A single tryptophan stands out in this target, the S4 RNA-binding domain of ribosomal small subunit pseudouridine synthase A from Vibrio cholerae serotype O1. The binder designed against it was a nanobody. All structures and binding outcomes described here were computed, and none was measured.

Target sequence: MRLDKFLCDALGTTRKEATQLLKSGEVTVDDVVQKSGAFKLKETSCVEWQGREITLHGPRYIMMHKP

Starting nanobody: DVQLQESGGGSVQAGGSLTLSCTASGLDADRAYDGWYRQAPGKERELIATINPKGYTDYKDSVQGRFIITRDNTGDNTKSTVTLQMNRLKPEDTAVYYCNTFDFSIMTNTWGQGTRVTVSS

Modelled complex:
């Protein structure tokens, strides 16, 4: 899944808002700042914004991946 | 500027209920990502409930089924009231509760000053 689509679905942003959020450098994937909306997420990817993990409604992404 | 005013905190015995309210102004309420956080003494602030611009809610497992977040946007969407209904309160719910709003139209994050909730056993 594209990172920008993930933000639209999870945060309820527009595509333009997701792009602006990514350009600001406030979003990390696995503790690495990602500025590209085209970045492809894996099922195990941990997306954080403002010190909090962002998850989707529906398919489970994060709950049982921690030890 | 976005301004938040929290109310509804206080003391209650275990099993009781409280309603927290957060009135926001100076924002585009249709583009807001709203949440309630809490911070117990000696612990990190934790996110407990959110409501996104589309109205989808999410809850931390420890409050799921007991806490209900709602939002009422009024006027021409320049004001909103975000409410946290807290039921069947437990002593471990004792914390300072903060409302938070992020307005995606201006990319601005705003925090309330916090309201204290004390639950006695």
């Amino acid at each position: 899944m594209r990172l920008d689509k993930f933000l639209c679905d999870a945060l309820g942003t527009t595509r333009k808002e997701a792009t602006q959020l990514l350009k600001s450098g406030e979003v990390t994937v696995d503790d690495v700042v990602q500025k590209s909306g085209a970045f492809k997420l894996k099922e195990t990817s941990c997306v954080e914004w403002q010190g909090r993990e962002i998850t989707l409604h529906g398919p489970r992404y994060i709950m049982m991946h921690k030890p | 500027d976005v301004q938040l005013q929290e109310s509804g905190g206080g003391s209650v015995q275990a099993g009781g209920s409280l309603t927290l309210s957060c009135t926001a102004s100076g924002l585009d309420a249709d583009r807001a990502y709203d949440g309630w956080y809490r911070q117990a003494p000696g612990k990190e602030r934790e996110l407990i409930a959110t409501i996104n611009p589309k109205g989808y809610t999410d809850y931390k497992d420890s409050v799921q089924g007991r806490f209900i977040i709602t939002r009422d946007n009024t006027g021409d969407n320049t004001k909103s009231t975000v409410t946290l209904q807290m039921n069947r309160l437990k002593p471990e719910d004792t914390a300072v509760y903060y409302c938070n709003t992020f307005d995606f139209s201006i990319m601005t994050n705003t925090w309330g000053q916090g309201t204290r909730v004390t639950v006695s056993s």

Numbering runs sequentially along each chain, without an antibody numbering scheme. The tryptophan, target W49, lay in a loop. In the starting model, binder Y33 of CDR1 and F102 and F104 of CDR3 gathered against it, while CDR2 lay along target L11 and G12. Each trial applied substitutions to the baseline, the best nanobody up to that point, and was compared with it.

## Trial 1: T57L and F102Y

T57L in CDR2 and F102Y in CDR3 were together predicted to boost binding. Binder F102 had rested against target L21 and W49. Tyrosine kept those contacts, reached target E26 and Q50, and hydrogen-bonded to E26, as might be expected of a hydroxyl placed where a greasy patch meets a polar rim. Binder position 57 merely traded a glancing contact with target H57 for one with Y61. The tyrosine was the likelier contributor, though it was not tested alone. Both substitutions entered the baseline.

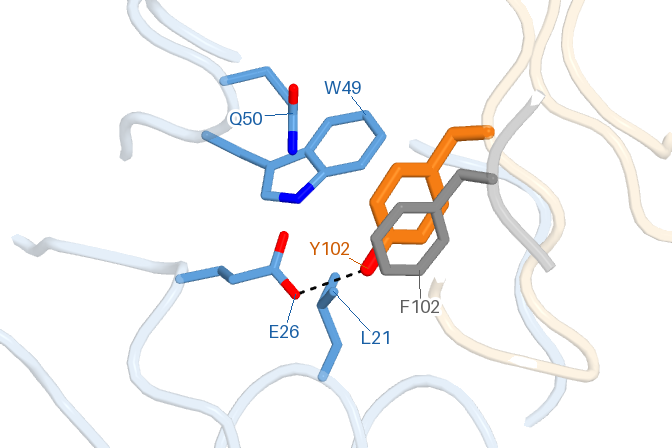
F102Y beside target L21, E26, W49 and Q50, with the old side chain in gray, the new one in orange and target residues in blue. These views use one predicted model apiece and draw its polar contacts as dashes; some don't hold up in repeat predictions, and the text doesn't count them.

## Trial 2: Y33L and Y102R

Pairing Y33L with Y102R brought a large predicted loss. Binder Y33 had lain against target L11, W49 and R52, hydrogen-bonding to R52, while binder Y102 covered another part of W49. The variant could not be placed confidently on the target. Removing both rings from around the tryptophan may have cost more than an arginine near target E26 could repay.

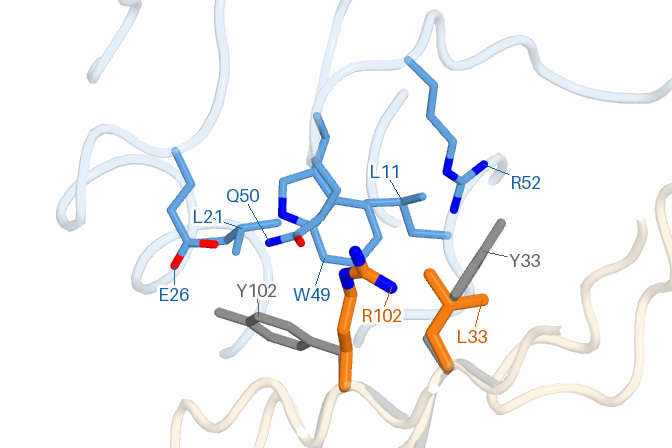
Y102R and Y33L laid onto the baseline pose, near target L11, E26, W49 and R52.

## Trial 3: P53F and F104R

P53F in CDR2 and F104R in CDR3 were predicted to diminish binding sharply. Binder P53 had sat against target G12, and binder F104 had nestled among target L11, T13, E17, L21 and W49. No reliable pose emerged. A charge in that largely nonpolar hollow, or a bulky ring against the glycine's backbone, could each have been responsible.

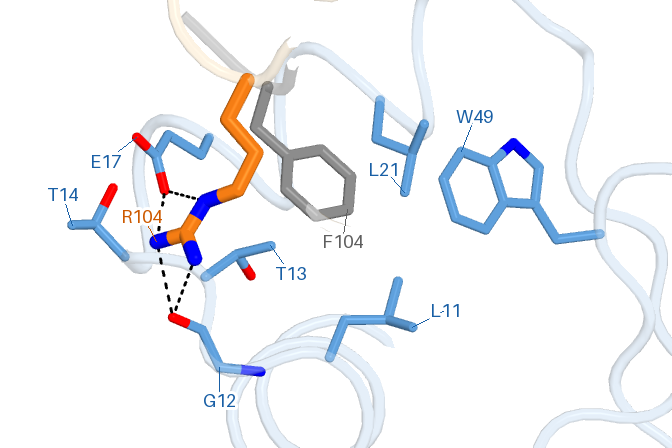
F104R among target L11, T13, E17, L21 and W49.

## Trial 4: Y56R and F104R

Combining Y56R in CDR2 with F104R also gave a large predicted loss. Binder Y56 had leaned on target H57 and I62, away from the hollow holding binder F104, and the variant's placement was uncertain. The repeat cast suspicion on arginine at binder position 104, despite the possibility of pairing with target E17.

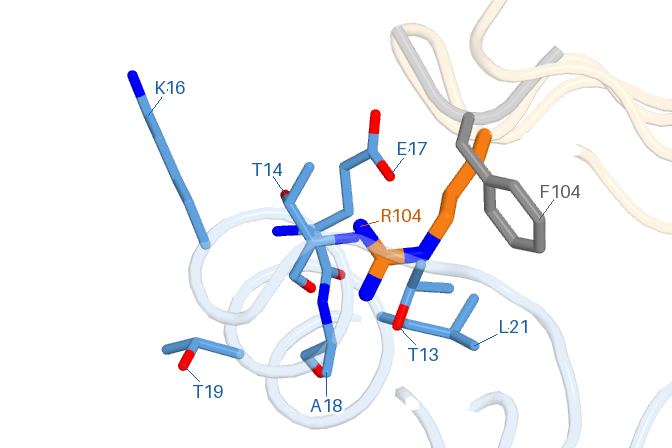
F104R laid onto the baseline pose, near target T13, E17 and L21.

## Trial 5: R31Q and F104E

With R31Q in CDR1 and F104E, predicted binding fell steeply. Binder R31 had formed a salt bridge with target E17 and a hydrogen bond to the backbone of target G12. The variant had no dependable pose. Its charges plausibly worked against it, since E17 lost a positive partner and was offered a negative neighbour in place of the phenyl ring.

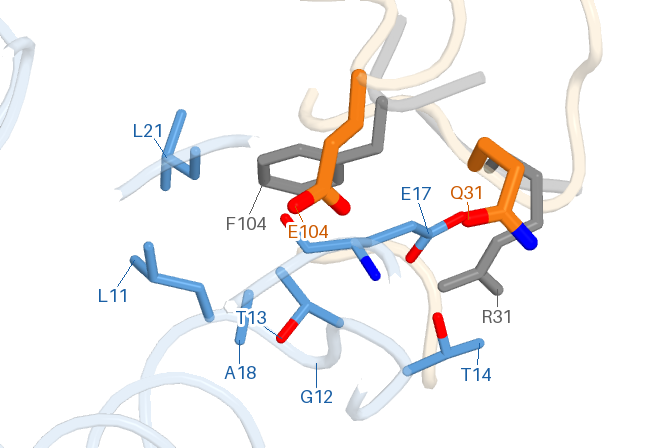
F104E and R31Q laid onto the baseline pose, near target L11, G12, T13 and E17.

## Trial 6: K54R and L57T

K54R and the reversion L57T, both in CDR2, left predicted binding essentially unchanged. Arginine kept the lysine's contact with target G12 and added hydrogen bonds to the backbone of target C8 and T13, but it also came close to the like-charged target R60. Those effects may have cancelled. Threonine gave up the leucine's faint touch on target Y61. The baseline kept K54 and L57.

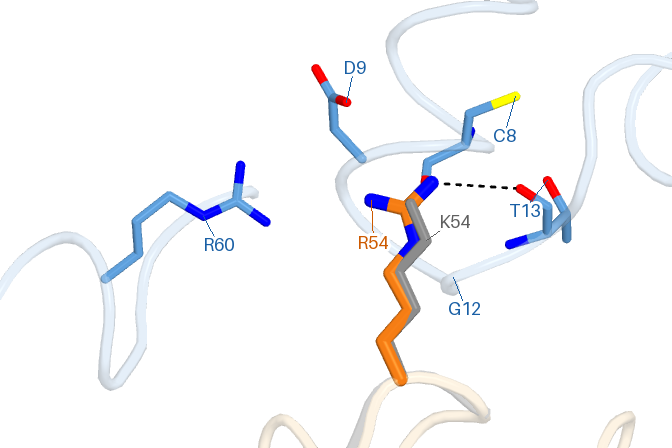
K54R near target C8, G12, T13 and R60.

## Trial 7: F104W and M107Q

A large predicted loss followed F104W and M107Q in CDR3. The new tryptophan touched the same residues as the phenylalanine and hydrogen-bonded to the backbone of target L11. Glutamine, however, only grazed target Q20, where methionine had lain across E17, Q20 and L21.

The pose also shifted. Binder N52 and K54 gained hydrogen bonds to the target backbone at C8, D9 and A10, but binder Y33 lost target R52 and binder Y102 lost target L21. The new hydrogen bonds apparently could not make up for the disrupted packing, whichever substitution caused the shift.

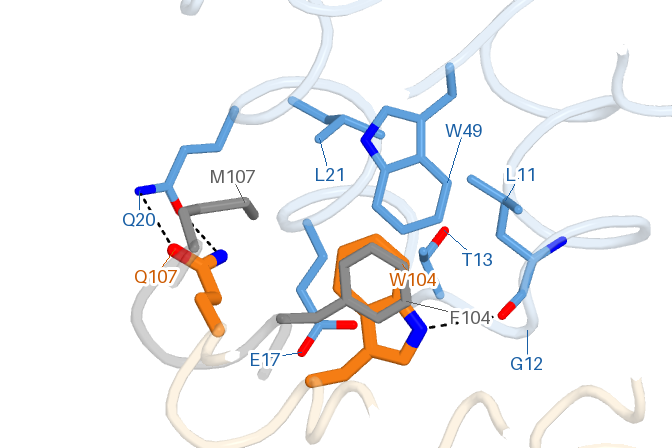
F104W and M107Q beside target L11, E17, Q20, L21 and W49.

## Trial 8: R31K and F104M

R31K with F104M was predicted to diminish binding greatly. Lysine preserved the charge that had paired with target E17, and methionine remained nonpolar, yet no trustworthy pose was found. The hollow beside target W49 may need the flat, rigid shape of phenylalanine, and lysine may have been an imperfect stand-in for arginine.

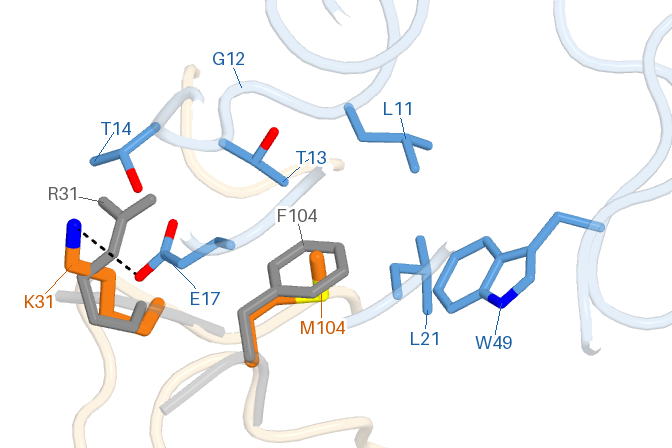
F104M and R31K near target L11, G12, E17 and W49.

## Trial 9: Y56W and Y59G

The CDR2 substitutions Y56W and Y59G produced a predicted loss. Binder Y56 had packed against target H57 and I62, whereas tryptophan only brushed target D9 and R60, suggesting that the larger ring did not settle in the same place. Glycine gave up binder Y59's marginal contact with target H65 and may also have loosened the nanobody's own structure.

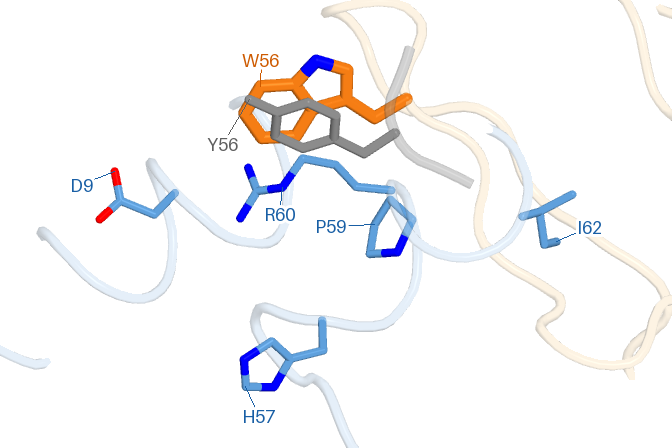
Y56W near target D9, H57, R60 and I62.

## Trial 10: Y102S and F104K

Y102S and F104K together led to a heavy predicted loss. Both original rings had contacted target L21 and W49, and without them the nanobody had no well-defined position. Serine was probably too short to reproduce the tyrosine's hydrogen bond to target E26, while lysine brought a charge to a mostly nonpolar surface.

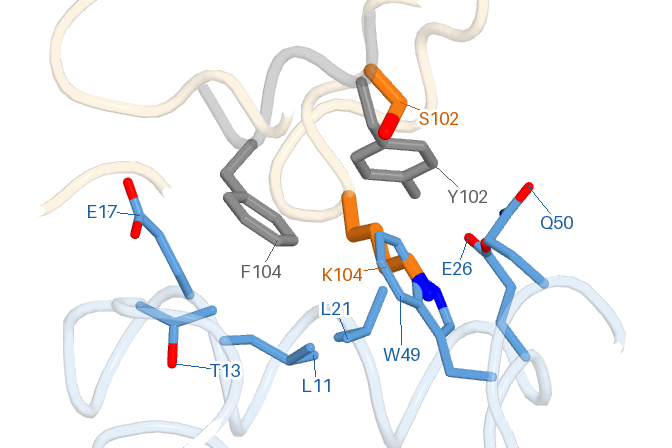
F104K and Y102S laid onto the baseline pose, near target L11, L21, E26 and W49.

## Trial 11: P53Y and L57Q

P53Y and L57Q were predicted to diminish binding severely. The model offered no convincing pose, although CDR3 was unchanged. Binder L57 had scarcely met target Y61, and its replacement had been tolerated in trial 6. That made the proline the likelier cause, as its compact ring may both shape CDR2 and fit closely against target G12.

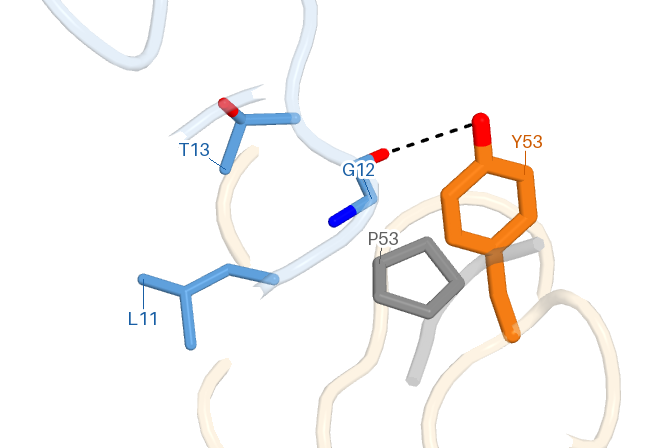
P53Y near target L11, G12 and T13.

## Trial 12: Y33E and M107L

Y33E in CDR1 and M107L in CDR3 yielded a predicted gain. Glutamate gave up the tyrosine's packing on target L11, W49 and R52 and replaced its hydrogen bond to R52 with a salt bridge. A ring was therefore dispensable here, perhaps provided the replacement could engage that arginine, which the leucine of trial 2 could not do through charge or hydrogen bonding.

At binder position 107, leucine lost contact with target E17 but stayed on Q20 and L21, a helical surface suited to a compact nonpolar side chain. The two contributions could not be separated, and both substitutions were carried forward.

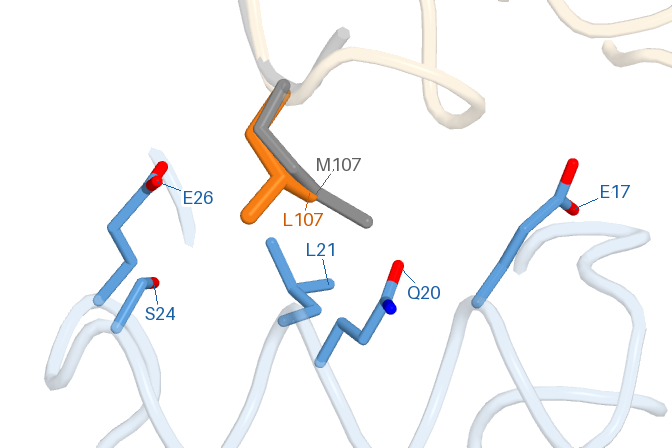
M107L beside target E17, Q20 and L21.

## Trial 13: P53A and L107M

P53A and the reversion L107M caused a large predicted loss. Alanine still touched target G12, and methionine regained target E17 while keeping Q20 and L21, so the contacts did not explain the result. Because methionine had served in earlier baselines, loss of the proline's rigidity was a reasonable suspect, though the reversion may have contributed.

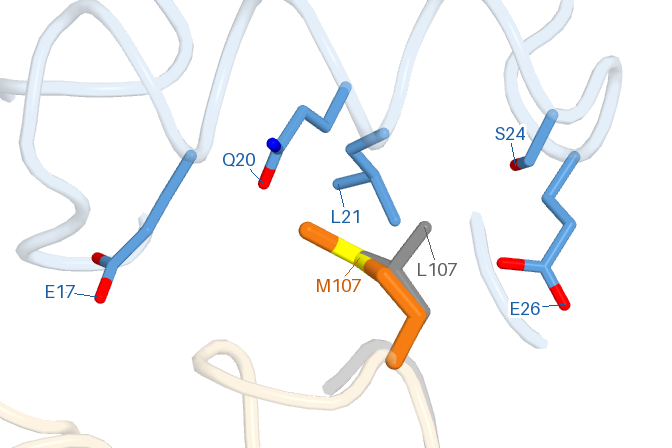
L107M beside target E17, Q20 and L21.

## Trial 14: D34N and I106T

D34N in CDR1 and I106T in CDR3 were predicted to boost binding. Neither position made a lasting contact with the target before or after, so contacts offered no explanation. Removing a negative charge next to binder E33, or making CDR3 less greasy, might have helped indirectly. Both substitutions joined the baseline.

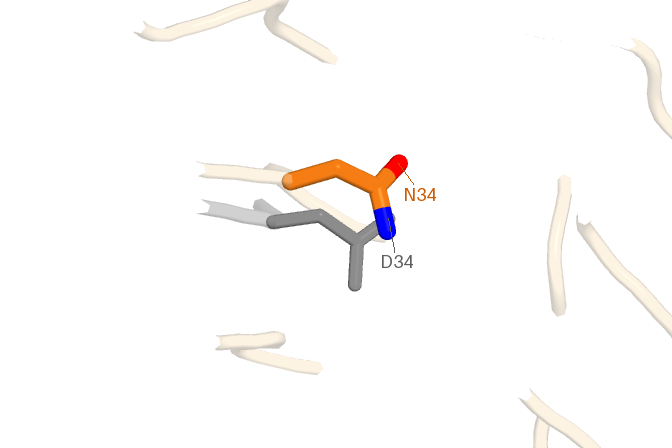
D34N, with no target residue close enough to be drawn.

## Trial 15: P53G and L107R

For P53G with L107R, the predicted loss was large. Glycine lost the proline's contact with target G12 and probably made CDR2 more flexible. Arginine kept the leucine's contact with target L21 but lost Q20, and it formed no salt bridge with nearby target glutamates. Either substitution could have done the damage.

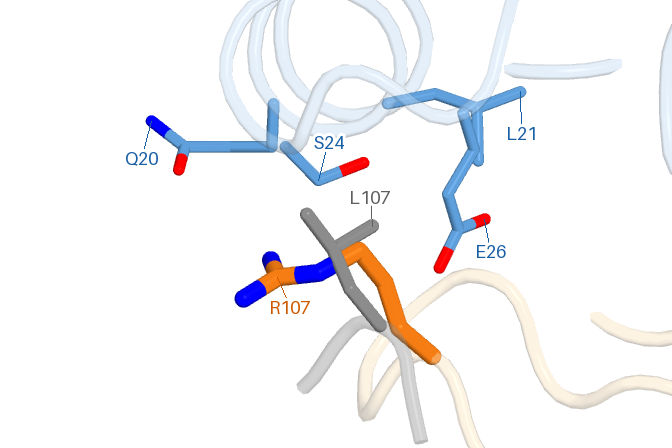
L107R near target Q20, L21, S24 and E26.

## Trial 16: R31K and Y56G

R31K and Y56G were predicted to diminish binding. Lysine retained the salt bridge to target E17 and packed against it, but lacked the arginine's hydrogen bond to the target G12 backbone. Glycine lost the contacts that binder Y56 made with target P59 and I62 in this baseline. Since this variant still had a pose, R31K alone seemed unlikely to account for the larger loss in trial 8, which pointed toward F104M.

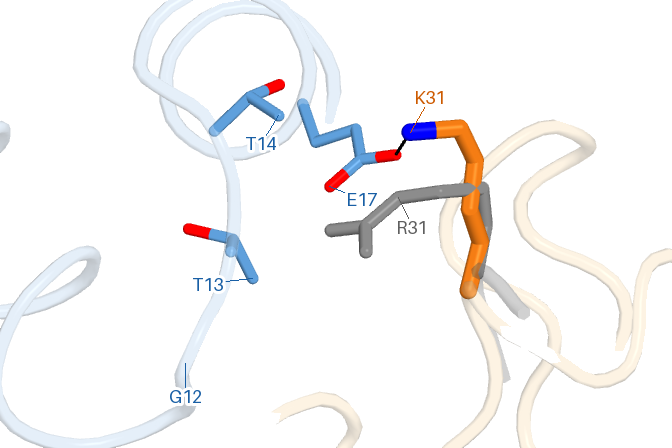
R31K near target G12, T13, T14 and E17.

## Trial 17: R31N and K54Y

Introducing R31N and K54Y resulted in a steep predicted loss. Both original side chains had met target G12, and the variant's placement was unreliable. Asparagine is short and neutral, so it could not supply the salt bridge to target E17. Tyrosine may also have fitted poorly where the flexible lysine and arginine had been accepted.

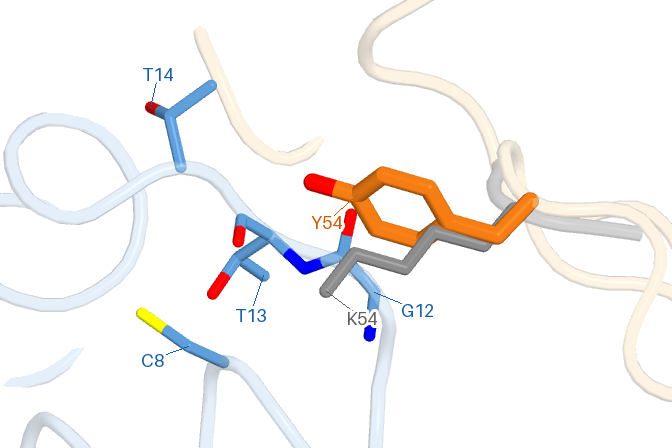
K54Y laid onto the baseline pose, near target C8, G12, T13 and T14.

## Trial 18: N52D and N109D

N52D in CDR2 and N109D in CDR3 were predicted to diminish binding markedly. Binder N52 had rested on target L11, and binder N109 had hydrogen-bonded to target Q50. No credible pose remained. Aspartate is about the size of asparagine, so the likely problem was added negative charge or the loss of hydrogen-bond donors.

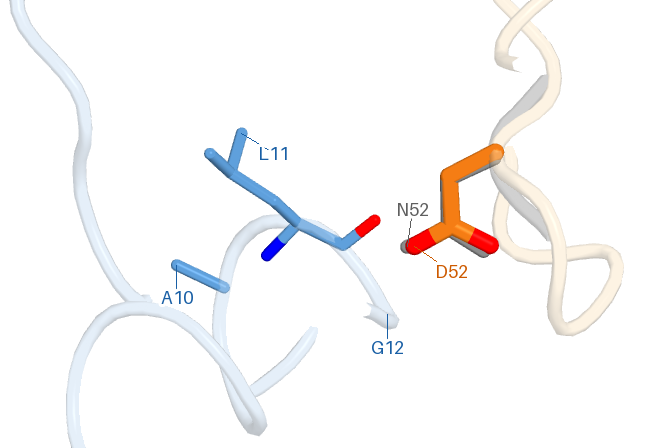
N52D laid onto the baseline pose, near target A10, L11 and G12.

## Trial 19: Y56W and F104L

Y56W combined with F104L gave a large predicted loss. Tryptophan packed on target D9 instead of P59 and I62. Leucine kept target T13, E17 and W49 but no longer reached L11, suggesting that it underfilled the hollow. New contacts elsewhere, from binder E33 to target W49 and binder D58 to target H57, did not compensate.

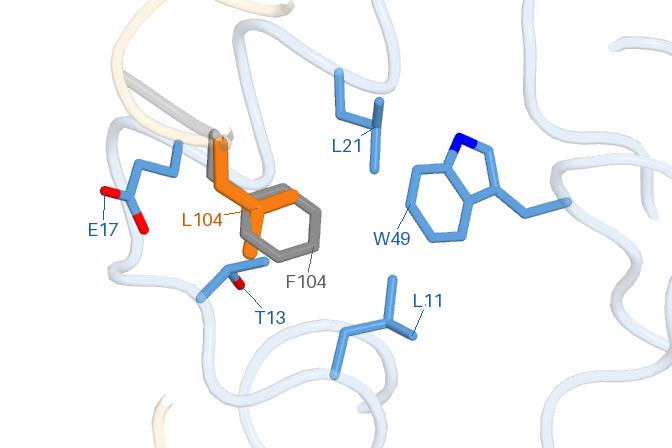
F104L among target L11, T13, E17, L21 and W49.

## The resulting design

The best design overall came from trial 14 and carried Y33E, D34N, T57L, F102Y, I106T and M107L. It showed a large predicted gain over the starting nanobody, and its interface was modelled with confidence.

Final nanobody: DVQLQESGGGSVQAGGSLTLSCTASGLDADRAENGWYRQAPGKERELIATINPKGYLDYKDSVQGRFIITRDNTGDNTKSTVTLQMNRLKPEDTAVYYCNTYDFSTLTNTWGQGTRVTVSS

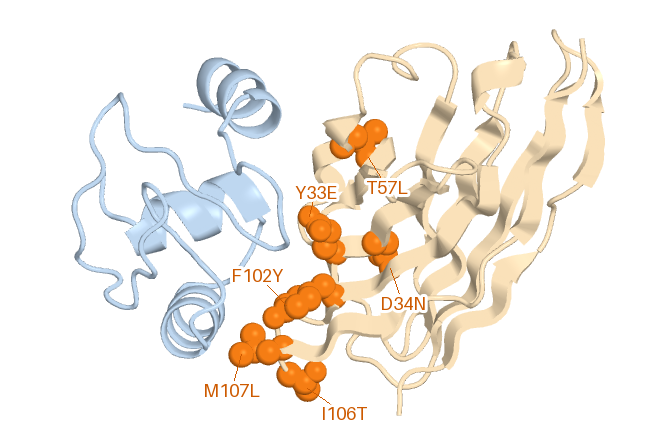
The whole final complex, with the target in pale blue, the binder in pale orange and side chains that differ from the start as orange spheres.

## What the predictions favored

The predictions favored a CDR3 that covered the surface around target W49. That meant phenylalanine at binder 104, against target L11, T13, E17 and W49, and tyrosine at binder 102, packing on target L21 and W49 and hydrogen-bonding to E26. Leucine at binder 107 extended the cover to target Q20.

Around this core, they favored complementary charges, with binder R31 facing target E17 and binder E33 facing target R52, on which framework residue L47 of the binder also packed. In CDR2, they favored proline at 53 and a long basic side chain at 54 against target G12, and tyrosine at 56 against target P59 and I62. Neutral asparagines suited binder 52 and 109, beside target L11 and Q50 respectively.

The clearest things to avoid were replacements of binder F104 or P53. Every variant carrying one suffered a large predicted loss, although each also carried a second substitution. The same caveat applied to the other disfavored choices, which were a neutral residue at binder 31, a nonaromatic one at 102, any tested replacement at 56, glutamine or arginine at 107, and aspartates at 52 and 109. Added hydrogen bonds were no guarantee of a predicted gain, especially when they came with a nearby like charge or at the expense of packing.